Substitutions in an Antibody Fv Directed at an SseB N-Terminal Domain Protein

The target was the SseB protein N-terminal domain-containing protein from an unclassified *Nocardioides*, and the binder was an antibody Fv made of a VH and a VL chain, with every chain numbered sequentially from its first residue.

Target sequence: MNDQQSTRQSPAPPVVYLPVQTDADGQVTDVKMLKLGDGRVALLAYTALDRLIDAWGDHQSWLLFETRKVDDIRQVKHFDVKLLDVDVPAELRPGPPQDVKA

Starting binder sequence: VH: QVQLVQSGAEVVKPGASVKVSCKASGYSSNIKALHWVRQAPGQGLEWIGSINSALLYANYAQKFQGRATLTVDTSISTAYMELSRLRSDDTAVYYCTRFFSSSRTDMWVWGKGTTVTVSS VL: DIVMTQTPLSLSVTPGQPASISCKSSQSPNNPNQKSFYSWYLQKPGQSPQSLIYKISNRFSGVPDRFSGSGSGTDFTLKISRVEAEDVGVYYCGQRFQQLLTFGSGTKVEIK

This is the structural model for those sequences.
Amino acid sequence: MNDQQSTRQSPAPPVVYLPVQTDADGQVTDVKMLKLGDGRVALLAYTALDRLIDAWGDHQSWLLFETRKVDDIRQVKHFDVKLLDVDVPAELRPGPPQDVKA
Amino acid sequence: QVQLVQSGAEVVKPGASVKVSCKASGYSSNIKALHWVRQAPGQGLEWIGSINSALLYANYAQKFQGRATLTVDTSISTAYMELSRLRSDDTAVYYCTRFFSSSRTDMWVWGKGTTVTVSS
Amino acid sequence: DIVMTQTPLSLSVTPGQPASISCKSSQSPNNPNQKSFYSWYLQKPGQSPQSLIYKISNRFSGVPDRFSGSGSGTDFTLKISRVEAEDVGVYYCGQRFQQLLTFGSGTKVEIK
Repeated sequence: MNDQQSTRQSPAPPVVYLPVQTDADGQVTDVKMLKLGDGRVALLAYTALDRLIDAWGDHQSWLLFETRKVDDIRQVKHFDVKLLDVDVPAELRPGPPQDVKA
Repeated sequence: QVQLVQSGAEVVKPGASVKVSCKASGYSSNIKALHWVRQAPGQGLEWIGSINSALLYANYAQKFQGRATLTVDTSISTAYMELSRLRSDDTAVYYCTRFFSSSRTDMWVWGKGTTVTVSS
Repeated sequence: DIVMTQTPLSLSVTPGQPASISCKSSQSPNNPNQKSFYSWYLQKPGQSPQSLIYKISNRFSGVPDRFSGSGSGTDFTLKISRVEAEDVGVYYCGQRFQQLLTFGSGTKVEIK
């Protein structure tokens, strides 16, 4: 059986993983979006953490988020489409966090 | 300096709902992440939930799922906590608190609390 | 859910003597993207809580240097090198993880 992820819709799980930006205190400040080749902005969501890590690398911050509330994000940030379990260009993937000394 | 100003004390009957407000005042910062915490008489601090205005997203402690609703009106810098189907063991002081960070100061700012008494 | 276990539940201290409060977390996530932040709070009689320590060992502005925090893994400690009368109240540890905040049960500190 091929484990290849299909982008065709089936009912989404009740929660998804969202790639997010956090500040130095771990507070979420933004959600990561992808600008598509046709100019549309996509919100990216993942059905499992390992799929997010495969797409974004293991330095990407994430948030477990109720699927039914994802569209409410439009109240604070624009996006045209929601995409599930898709890969991202390597240049968007964050590198290791810098060491911080007090 | 930022202050969190909470609404006044409430006396409510079992089964009713209560809505507590928390307004940020002082020099401006948006409510990014704001937490609601309660303390029953003689008891410790109990986290109810948080709301993050960057995503307009609320998280709740499992105990409060389905009973608590957190909202923000960013136009007046005010957060709200609504608790429904009140019982006598919901009698408590309800606090809002927010982490504030500047180039010179990091601190949790706490409201003074709102006493909610559930009495028949 | 994360549980924070705090000991002792109460502490009676002679003025000028040291005090130590311990806090244990039920979980210490081991993931580069999932980091807990550990704090200490003081609630003086009749007041709302106030912040003492964040990120294990950093004092908030205005907190005297007789307060110090330490710890690693799931074990965290608040020390007061010389307890003063204004230090009475209930001390709470806290853990913030993925926008969730969990408190310890509290330690009541009294002067004797």

All structures and outcomes reported here were computed, not measured, and experiments could disagree with them.

1. The first trial combined F99Y in VH CDR-H3 with R96G in VL CDR-L3, and the starting design served as the reference. According to the structural model, the pair decreased binding to the target, so the reference stayed as it was. In the reference, VH Phe99 lay against target Asp25, and VL Arg96 hydrogen-bonded to the backbone of the same residue. The model could not place the altered binder with confidence, so its new contacts could not be read. Glycine has no side chain with which to replace the arginine's hydrogen bond, which may have contributed, but the two effects could not be separated.

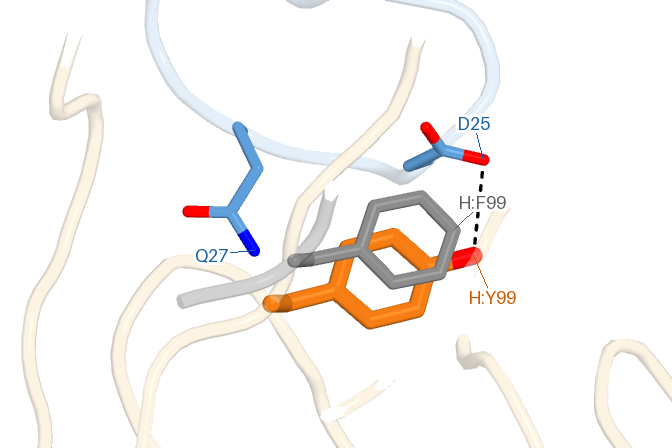
Close-up of VH F99Y, with the old side chain in gray, the new one in orange and target residues Asp25 and Gln27 in blue. The close-ups each come from a single predicted structure, whose polar contacts are dashed; the discussion ignores those that don't recur across predictions.

2. The second trial made a single substitution, L55K, in VH CDR-H2. Once it was made, the predicted interaction with the target was severely undermined, and the reference was kept. VH Leu55 had rested on target Val28 and Val31, two hydrophobic side chains. With lysine there, the model gave no reliable placement of the binder on the target. A likely reason is that a charged side chain was a poor match for this greasy surface.

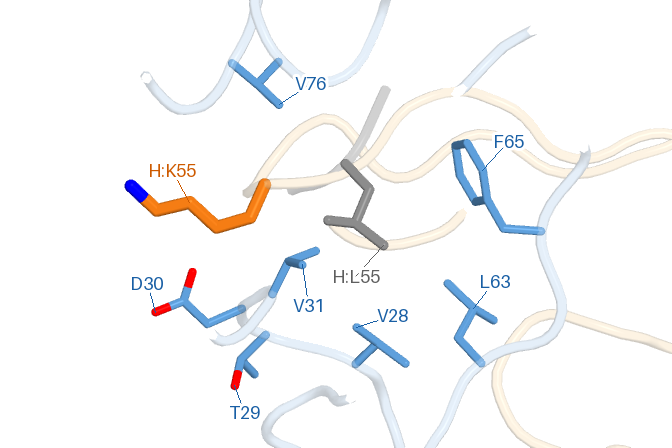
Close-up of VH L55K, with target residues Val28, Thr29, Asp30, Val31, Leu63, Phe65 and Val76.

3. The third trial paired L55F in VH CDR-H2 with F37A in VL CDR-L1. With both in place, affinity for the target was predicted to decrease, and the reference was retained. VH Leu55 had covered target Val28 and Val31, while VL Phe37 had sat against target Asp25 and Gly26. The modelled complex was again too uncertain for new contacts to be assigned. Alanine is much smaller than phenylalanine and probably gave up contact area near Asp25, but this trial could not show which substitution did the harm.

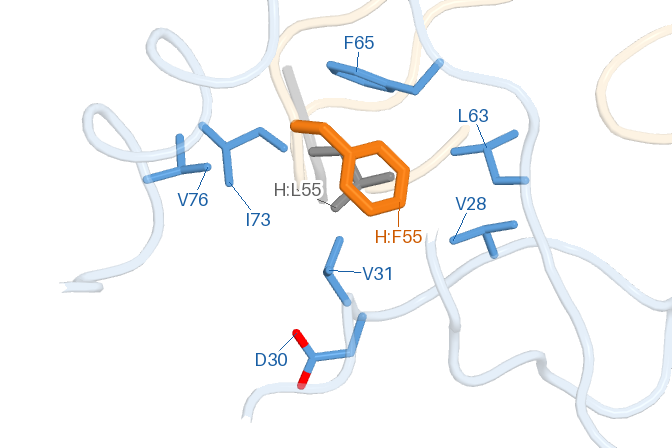
Close-up of VH L55F, with target residues Val28, Asp30, Val31, Leu63, Phe65, Ile73 and Val76.

4. The fourth trial joined Y57F in VH CDR-H2 to N31Y in VL CDR-L1. For this variant, binding to the target was predicted to improve, and it became the new reference. VH Tyr57 had touched target Leu63 and Phe65 and hydrogen-bonded to the backbone of Leu64; Phe57 kept the two hydrophobic contacts but lost the hydrogen bond. VL Asn31 had only grazed target Leu49, whereas Tyr31 lay against both Leu49 and Trp62. Nearby, VL Arg96 gained a salt bridge with target Asp25 as VL Lys55 lost its own. The larger aromatic side chain at VL 31 plausibly helped, although the trial did not isolate it from Y57F.

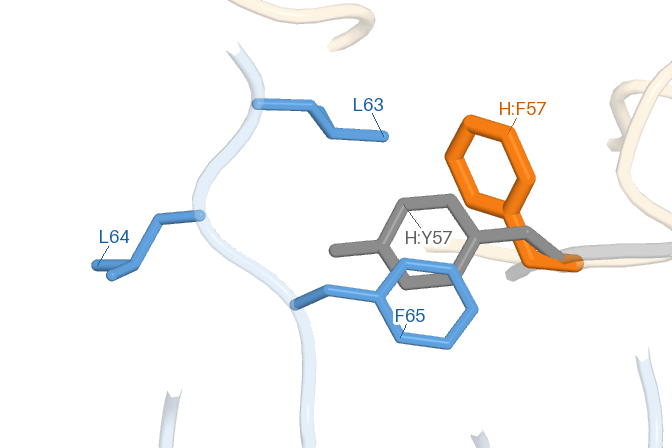
Close-up of VH Y57F, with target residues Leu63, Leu64 and Phe65.

5. The fifth trial placed two prolines in VH: K32P in CDR-H1 and F57P in CDR-H2. Computationally, the binder carrying both bound unfavorably compared with the reference, which was carried forward unchanged. VH Lys32 had made only marginal contact with target Thr29, and Pro32 made equally slight contact with Val28. VH Phe57 had covered target Leu63 and Phe65; Pro57 held on to Phe65 but exchanged Leu63 for Asp72. The loss of an aromatic ring from this hydrophobic spot may have outweighed several new VL contacts, though the share of each proline remained unknown.

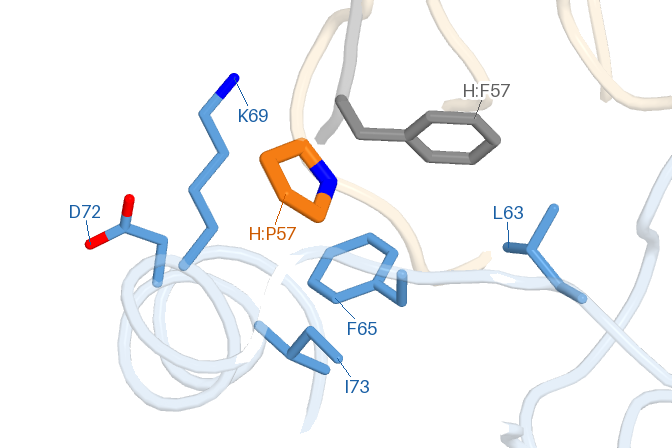
Close-up of VH F57P, with target residues Leu63, Phe65, Lys69, Asp72 and Ile73.

6. The sixth trial tested L55F in VH CDR-H2 alone. According to the structural model, it decreased binding to the target, and the reference was not replaced. VH Phe55 kept the contacts of Leu55 with target Val28 and Val31 and added one with Leu63. Its neighbors fared less well: VH Ala33 lost contact with target Gln27, VH Ala54 with Thr29, and VH Leu56 with Gln75. The bulk of phenylalanine may have disturbed the surrounding fit, even though its hydrophobic character suited the site.

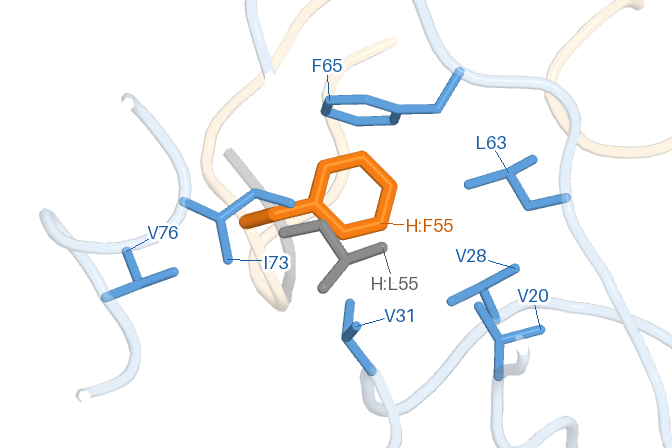
Close-up of VH L55F, with target residues Val20, Val28, Val31, Leu63, Phe65, Ile73 and Val76.

7. The seventh trial made one substitution, D106R, in VH CDR-H3. Once it was made, the predicted interaction with the target was strengthened, and the variant became the reference. VH Asp106 had made no lasting contact with the target. Arg106 lay against target Asp25 and formed a salt bridge with it, a natural pairing of opposite charges. In the same model, VH Lys32 gained a salt bridge with target Asp23 and VL Lys55 one with Asp25, while VH Ala33 and VL Asn33 gave up some contacts. Because the substitution was made alone, the predicted gain could be assigned to it.

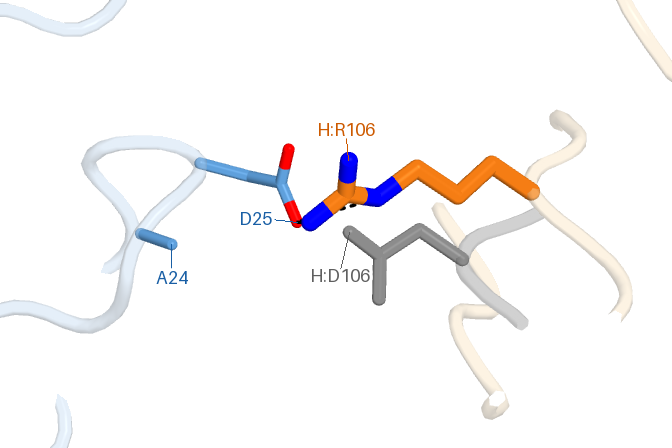
Close-up of VH D106R, with target residues Ala24 and Asp25.

8. The eighth trial combined Y31H in VL CDR-L1 with K55Q in VL CDR-L2. With this pair, affinity for the target was predicted to decrease, and the reference was kept. VL Tyr31 had lain against target Leu49 and Trp62, but His31 found no stable partner. VL Lys55 had formed a salt bridge with target Asp25, which Gln55 replaced with a hydrogen bond. Elsewhere, the salt bridge from VH Lys32 to target Asp23 also disappeared. Loss of the aromatic contacts and loss of positive charge near Asp25 were both plausible causes, and they could not be told apart.

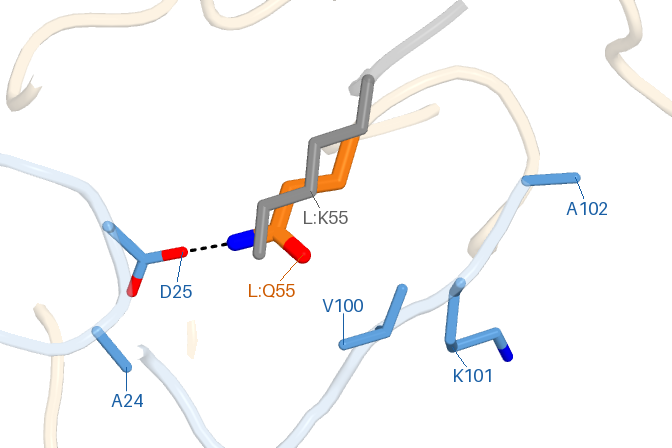
Close-up of VL K55Q, with target residues Ala24, Asp25, Val100, Lys101 and Ala102.

9. The ninth trial paired F57L in VH CDR-H2 with S101T in VH CDR-H3. For this variant, binding to the target was predicted to deteriorate, and the reference stood. VH Leu57 still met target Leu63 and Phe65, as Phe57 had, and both Ser101 and Thr101 only brushed Asp25. VH Leu55 even gained contacts with Leu63 and Phe65. Against this, the salt bridge between VH Lys32 and target Asp23 was lost. The contacts at the substituted positions therefore did not explain the result, although leucine's lack of an aromatic ring may have mattered.

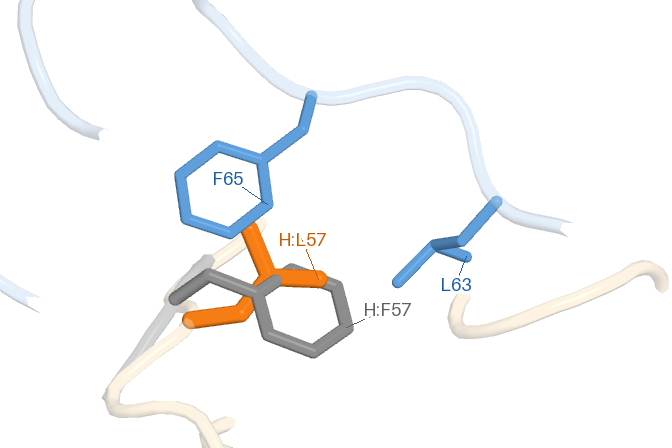
Close-up of VH F57L, with target residues Leu63 and Phe65.

10. The tenth trial joined K32R in VH CDR-H1 to R96S in VL CDR-L3. Computationally, the binder carrying both bound unfavorably compared with the reference, which was retained. VH Lys32 had formed a salt bridge with target Asp23 and touched Gln27. Arg32 preserved the positive charge but rested on Thr29 instead, without the salt bridge. VL Arg96 had hydrogen-bonded to the backbone of target Asp25, and Ser96 made no stable contact. The shorter, uncharged serine was probably a poor stand-in for arginine beside an acidic residue, but the trial did not separate the two changes.

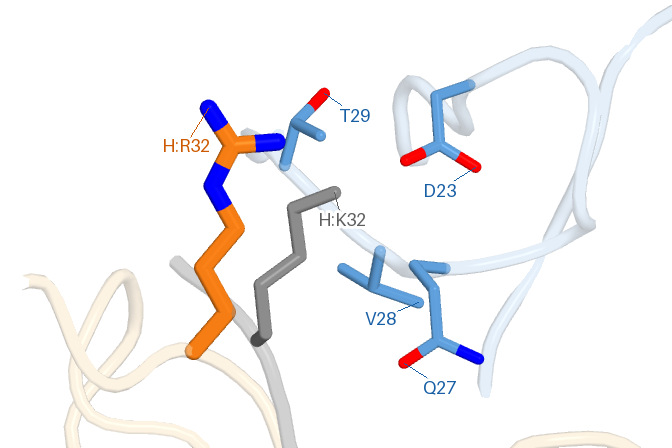
Close-up of VH K32R, with target residues Asp23, Gln27, Val28 and Thr29.

11. The eleventh trial made two adjacent substitutions in VL CDR-L1, K35L and S36K. According to the structural model, they decreased binding to the target, and the reference was unchanged. Neither position had a lasting contact with the target before or after substitution. Differences appeared elsewhere: VH Lys32 lost its salt bridge with target Asp23, and VL Gln34 lost its contacts with Ser61, including a hydrogen bond. The effect may have been indirect, but the contacts did not establish how it arose.

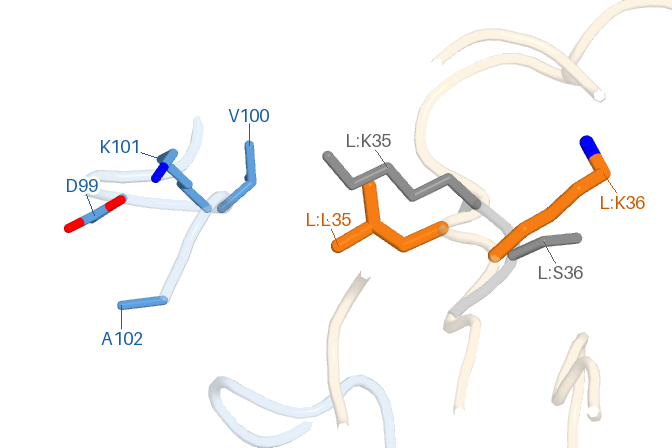
Close-up of VL K35L and S36K, with target residues Asp99, Val100, Lys101 and Ala102.

12. The twelfth trial combined F99Y in VH CDR-H3 with F37Y in VL CDR-L1. Once both were made, the predicted interaction with the target was undermined, and the reference was carried forward. VH Tyr99 kept the contacts of Phe99 with target Asp25 and Gln27 and added a hydrogen bond to Asp25. VL Tyr37 stayed against Asp25 and Gly26, just as Phe37 had. VL Gln34 lost its contacts with target Ser61, while VL Asn33 gained some with His59 and Gln60. Nothing at the substituted positions accounted for the poorer outcome.

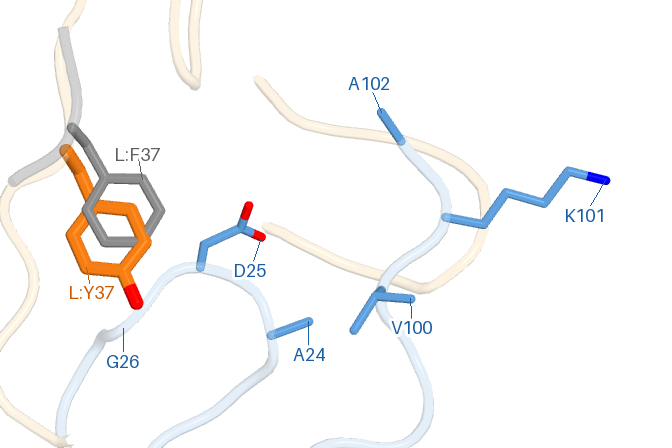
Close-up of VL F37Y, with target residues Ala24, Asp25, Gly26, Val100, Lys101 and Ala102.

13. The thirteenth trial tested L55E alone in VH CDR-H2. With this substitution, affinity for the target was predicted to fall sharply, and the reference was kept. VH Leu55 had rested on target Val28 and Val31. With glutamate in its place, the model no longer settled on a dependable arrangement of the two proteins. As with lysine at this position, a charged side chain was probably unsuited to the hydrophobic valines.

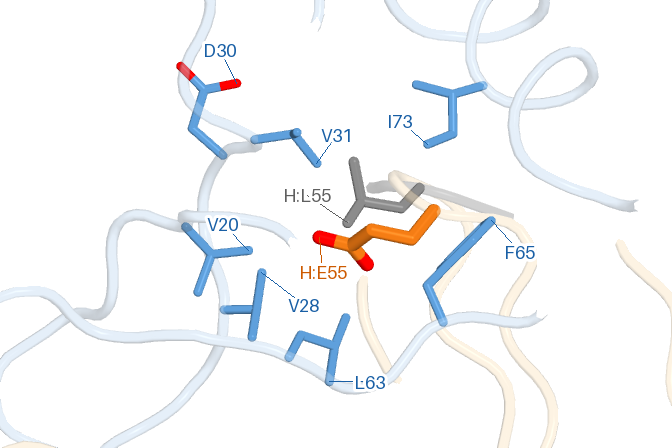
Close-up of VH L55E, with target residues Val20, Val28, Asp30, Val31, Leu63, Phe65 and Ile73.

14. The fourteenth trial paired Q34G in VL CDR-L1 with R96L in VL CDR-L3. For this variant, binding to the target was predicted to deteriorate greatly, and the reference remained in place. VL Gln34 had touched target Ser61 and Trp62 and hydrogen-bonded to Ser61 and to the backbone of Trp62; Gly34 retained none of this. VL Arg96 had hydrogen-bonded to the backbone of target Asp25, whereas Leu96 only skimmed Asp25 and Gln27. Both changes removed polar side chains that had been in use, so either or both could have caused the large loss.

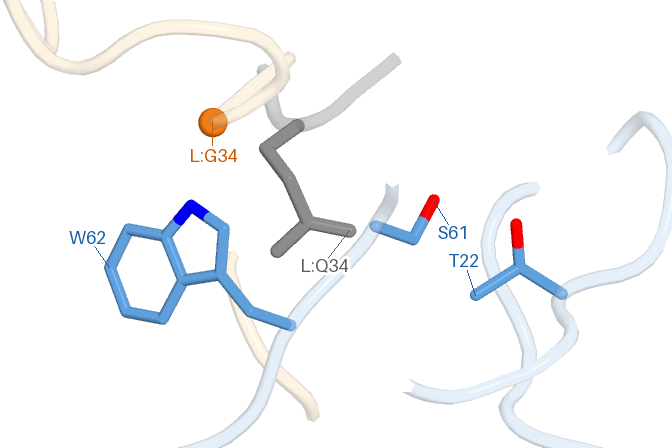
Close-up of VL Q34G, with target residues Thr22, Ser61 and Trp62.

15. The fifteenth trial joined L56K in VH CDR-H2 to Q34F in VL CDR-L1. Computationally, the binder carrying both bound far less favorably than the reference, which was retained. VH Leu56 had touched target Gln75 and Val76, and Lys56 kept only Val76. VL Phe34 spread over six target residues, from Ile53 to Trp62, but gave up both hydrogen bonds of Gln34. Broader contact evidently did not rescue the design. The lost hydrogen bonds may have counted against it, though the contribution of L56K was not isolated.

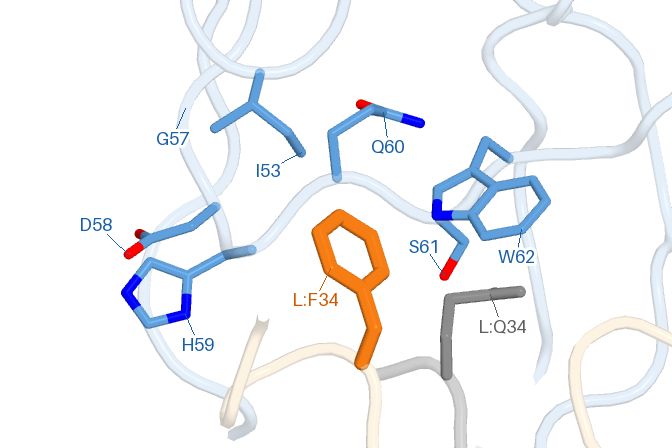
Close-up of VL Q34F, with target residues Ile53, Gly57, Asp58, His59, Gln60, Ser61 and Trp62.

16. The sixteenth trial made two neighboring substitutions in VH CDR-H2, L55I and L56N. According to the structural model, the pair increased binding to the target, and the variant became the reference. VH Ile55 kept the contacts of Leu55 with target Val28 and Val31 and added Asp30 and Phe65. VH Leu56 had touched Gln75 and Val76; Asn56 hydrogen-bonded to Gln75 and to the backbone of Asp72 while still touching Val76. VL Gln34 lost its hydrogen bond to Ser61. Asparagine's polarity probably suited the mixed surface around VH 56, but the gain belonged to the pair.

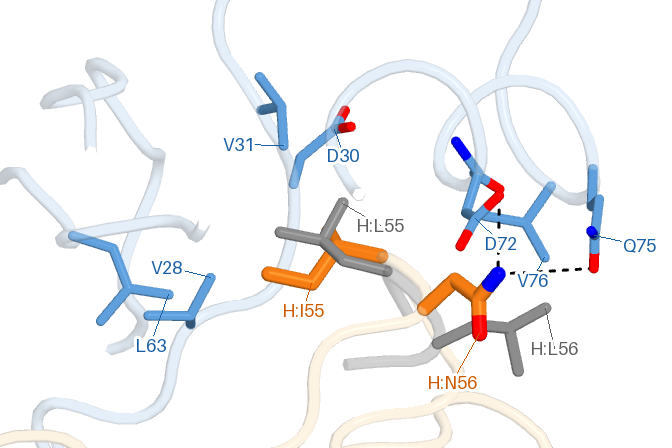
Close-up of VH L55I and L56N, with target residues Val28, Asp30, Val31, Leu63, Asp72, Gln75 and Val76.

The best design overall was the variant from trial 16. It carried L55I, L56N, Y57F and D106R in VH and N31Y in VL, and its predicted binding was far better than that of the starting design.

Final binder sequence: VH: QVQLVQSGAEVVKPGASVKVSCKASGYSSNIKALHWVRQAPGQGLEWIGSINSAINFANYAQKFQGRATLTVDTSISTAYMELSRLRSDDTAVYYCTRFFSSSRTRMWVWGKGTTVTVSS VL: DIVMTQTPLSLSVTPGQPASISCKSSQSPNYPNQKSFYSWYLQKPGQSPQSLIYKISNRFSGVPDRFSGSGSGTDFTLKISRVEAEDVGVYYCGQRFQQLLTFGSGTKVEIK

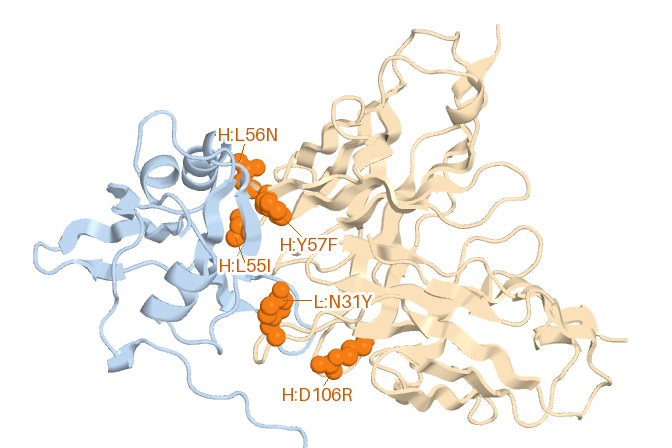
The whole final complex, with the target in pale blue, the binder in pale orange and the side chains that differ from the start shown as orange spheres.

Taken together, the predictions favored a binder that met three kinds of surface on this target. The first was hydrophobic, around target Val28, Val31, Leu63 and Phe65. VH 55 called for a medium-sized aliphatic side chain: lysine and glutamate were each strongly unfavorable alone, phenylalanine was also unfavorable alone, and isoleucine was accepted together with Asn56. VH 57 appeared to favor phenylalanine, since proline and leucine both fared worse, though always in company with another change.

The second was acidic, at target Asp23 and Asp25. Arginine at VH 106 had the clearest support, having been tested alone. Lysine at VH 32, lysine at VL 55 and arginine at VL 96 also appeared worth keeping, but every replacement there was tested in a pair. Phenylalanine at VH 99 and VL 37 bordered the same region, and no substitution tried at either position was favored, again only in pairs.

The third was mixed, along target Leu49, Ser61 and Trp62 and near Asp72 and Gln75. It seemed to favor tyrosine at VL 31, glutamine at VL 34 and a small polar side chain, asparagine, at VH 56, with the same doubt about paired changes.

The predictions advised most firmly against charge at VH 55. They also cautioned against giving up hydrogen bonds at VL 34 for either no side chain or a large aromatic one, and against assuming that more contacts, or positions without contacts, make a substitution safe.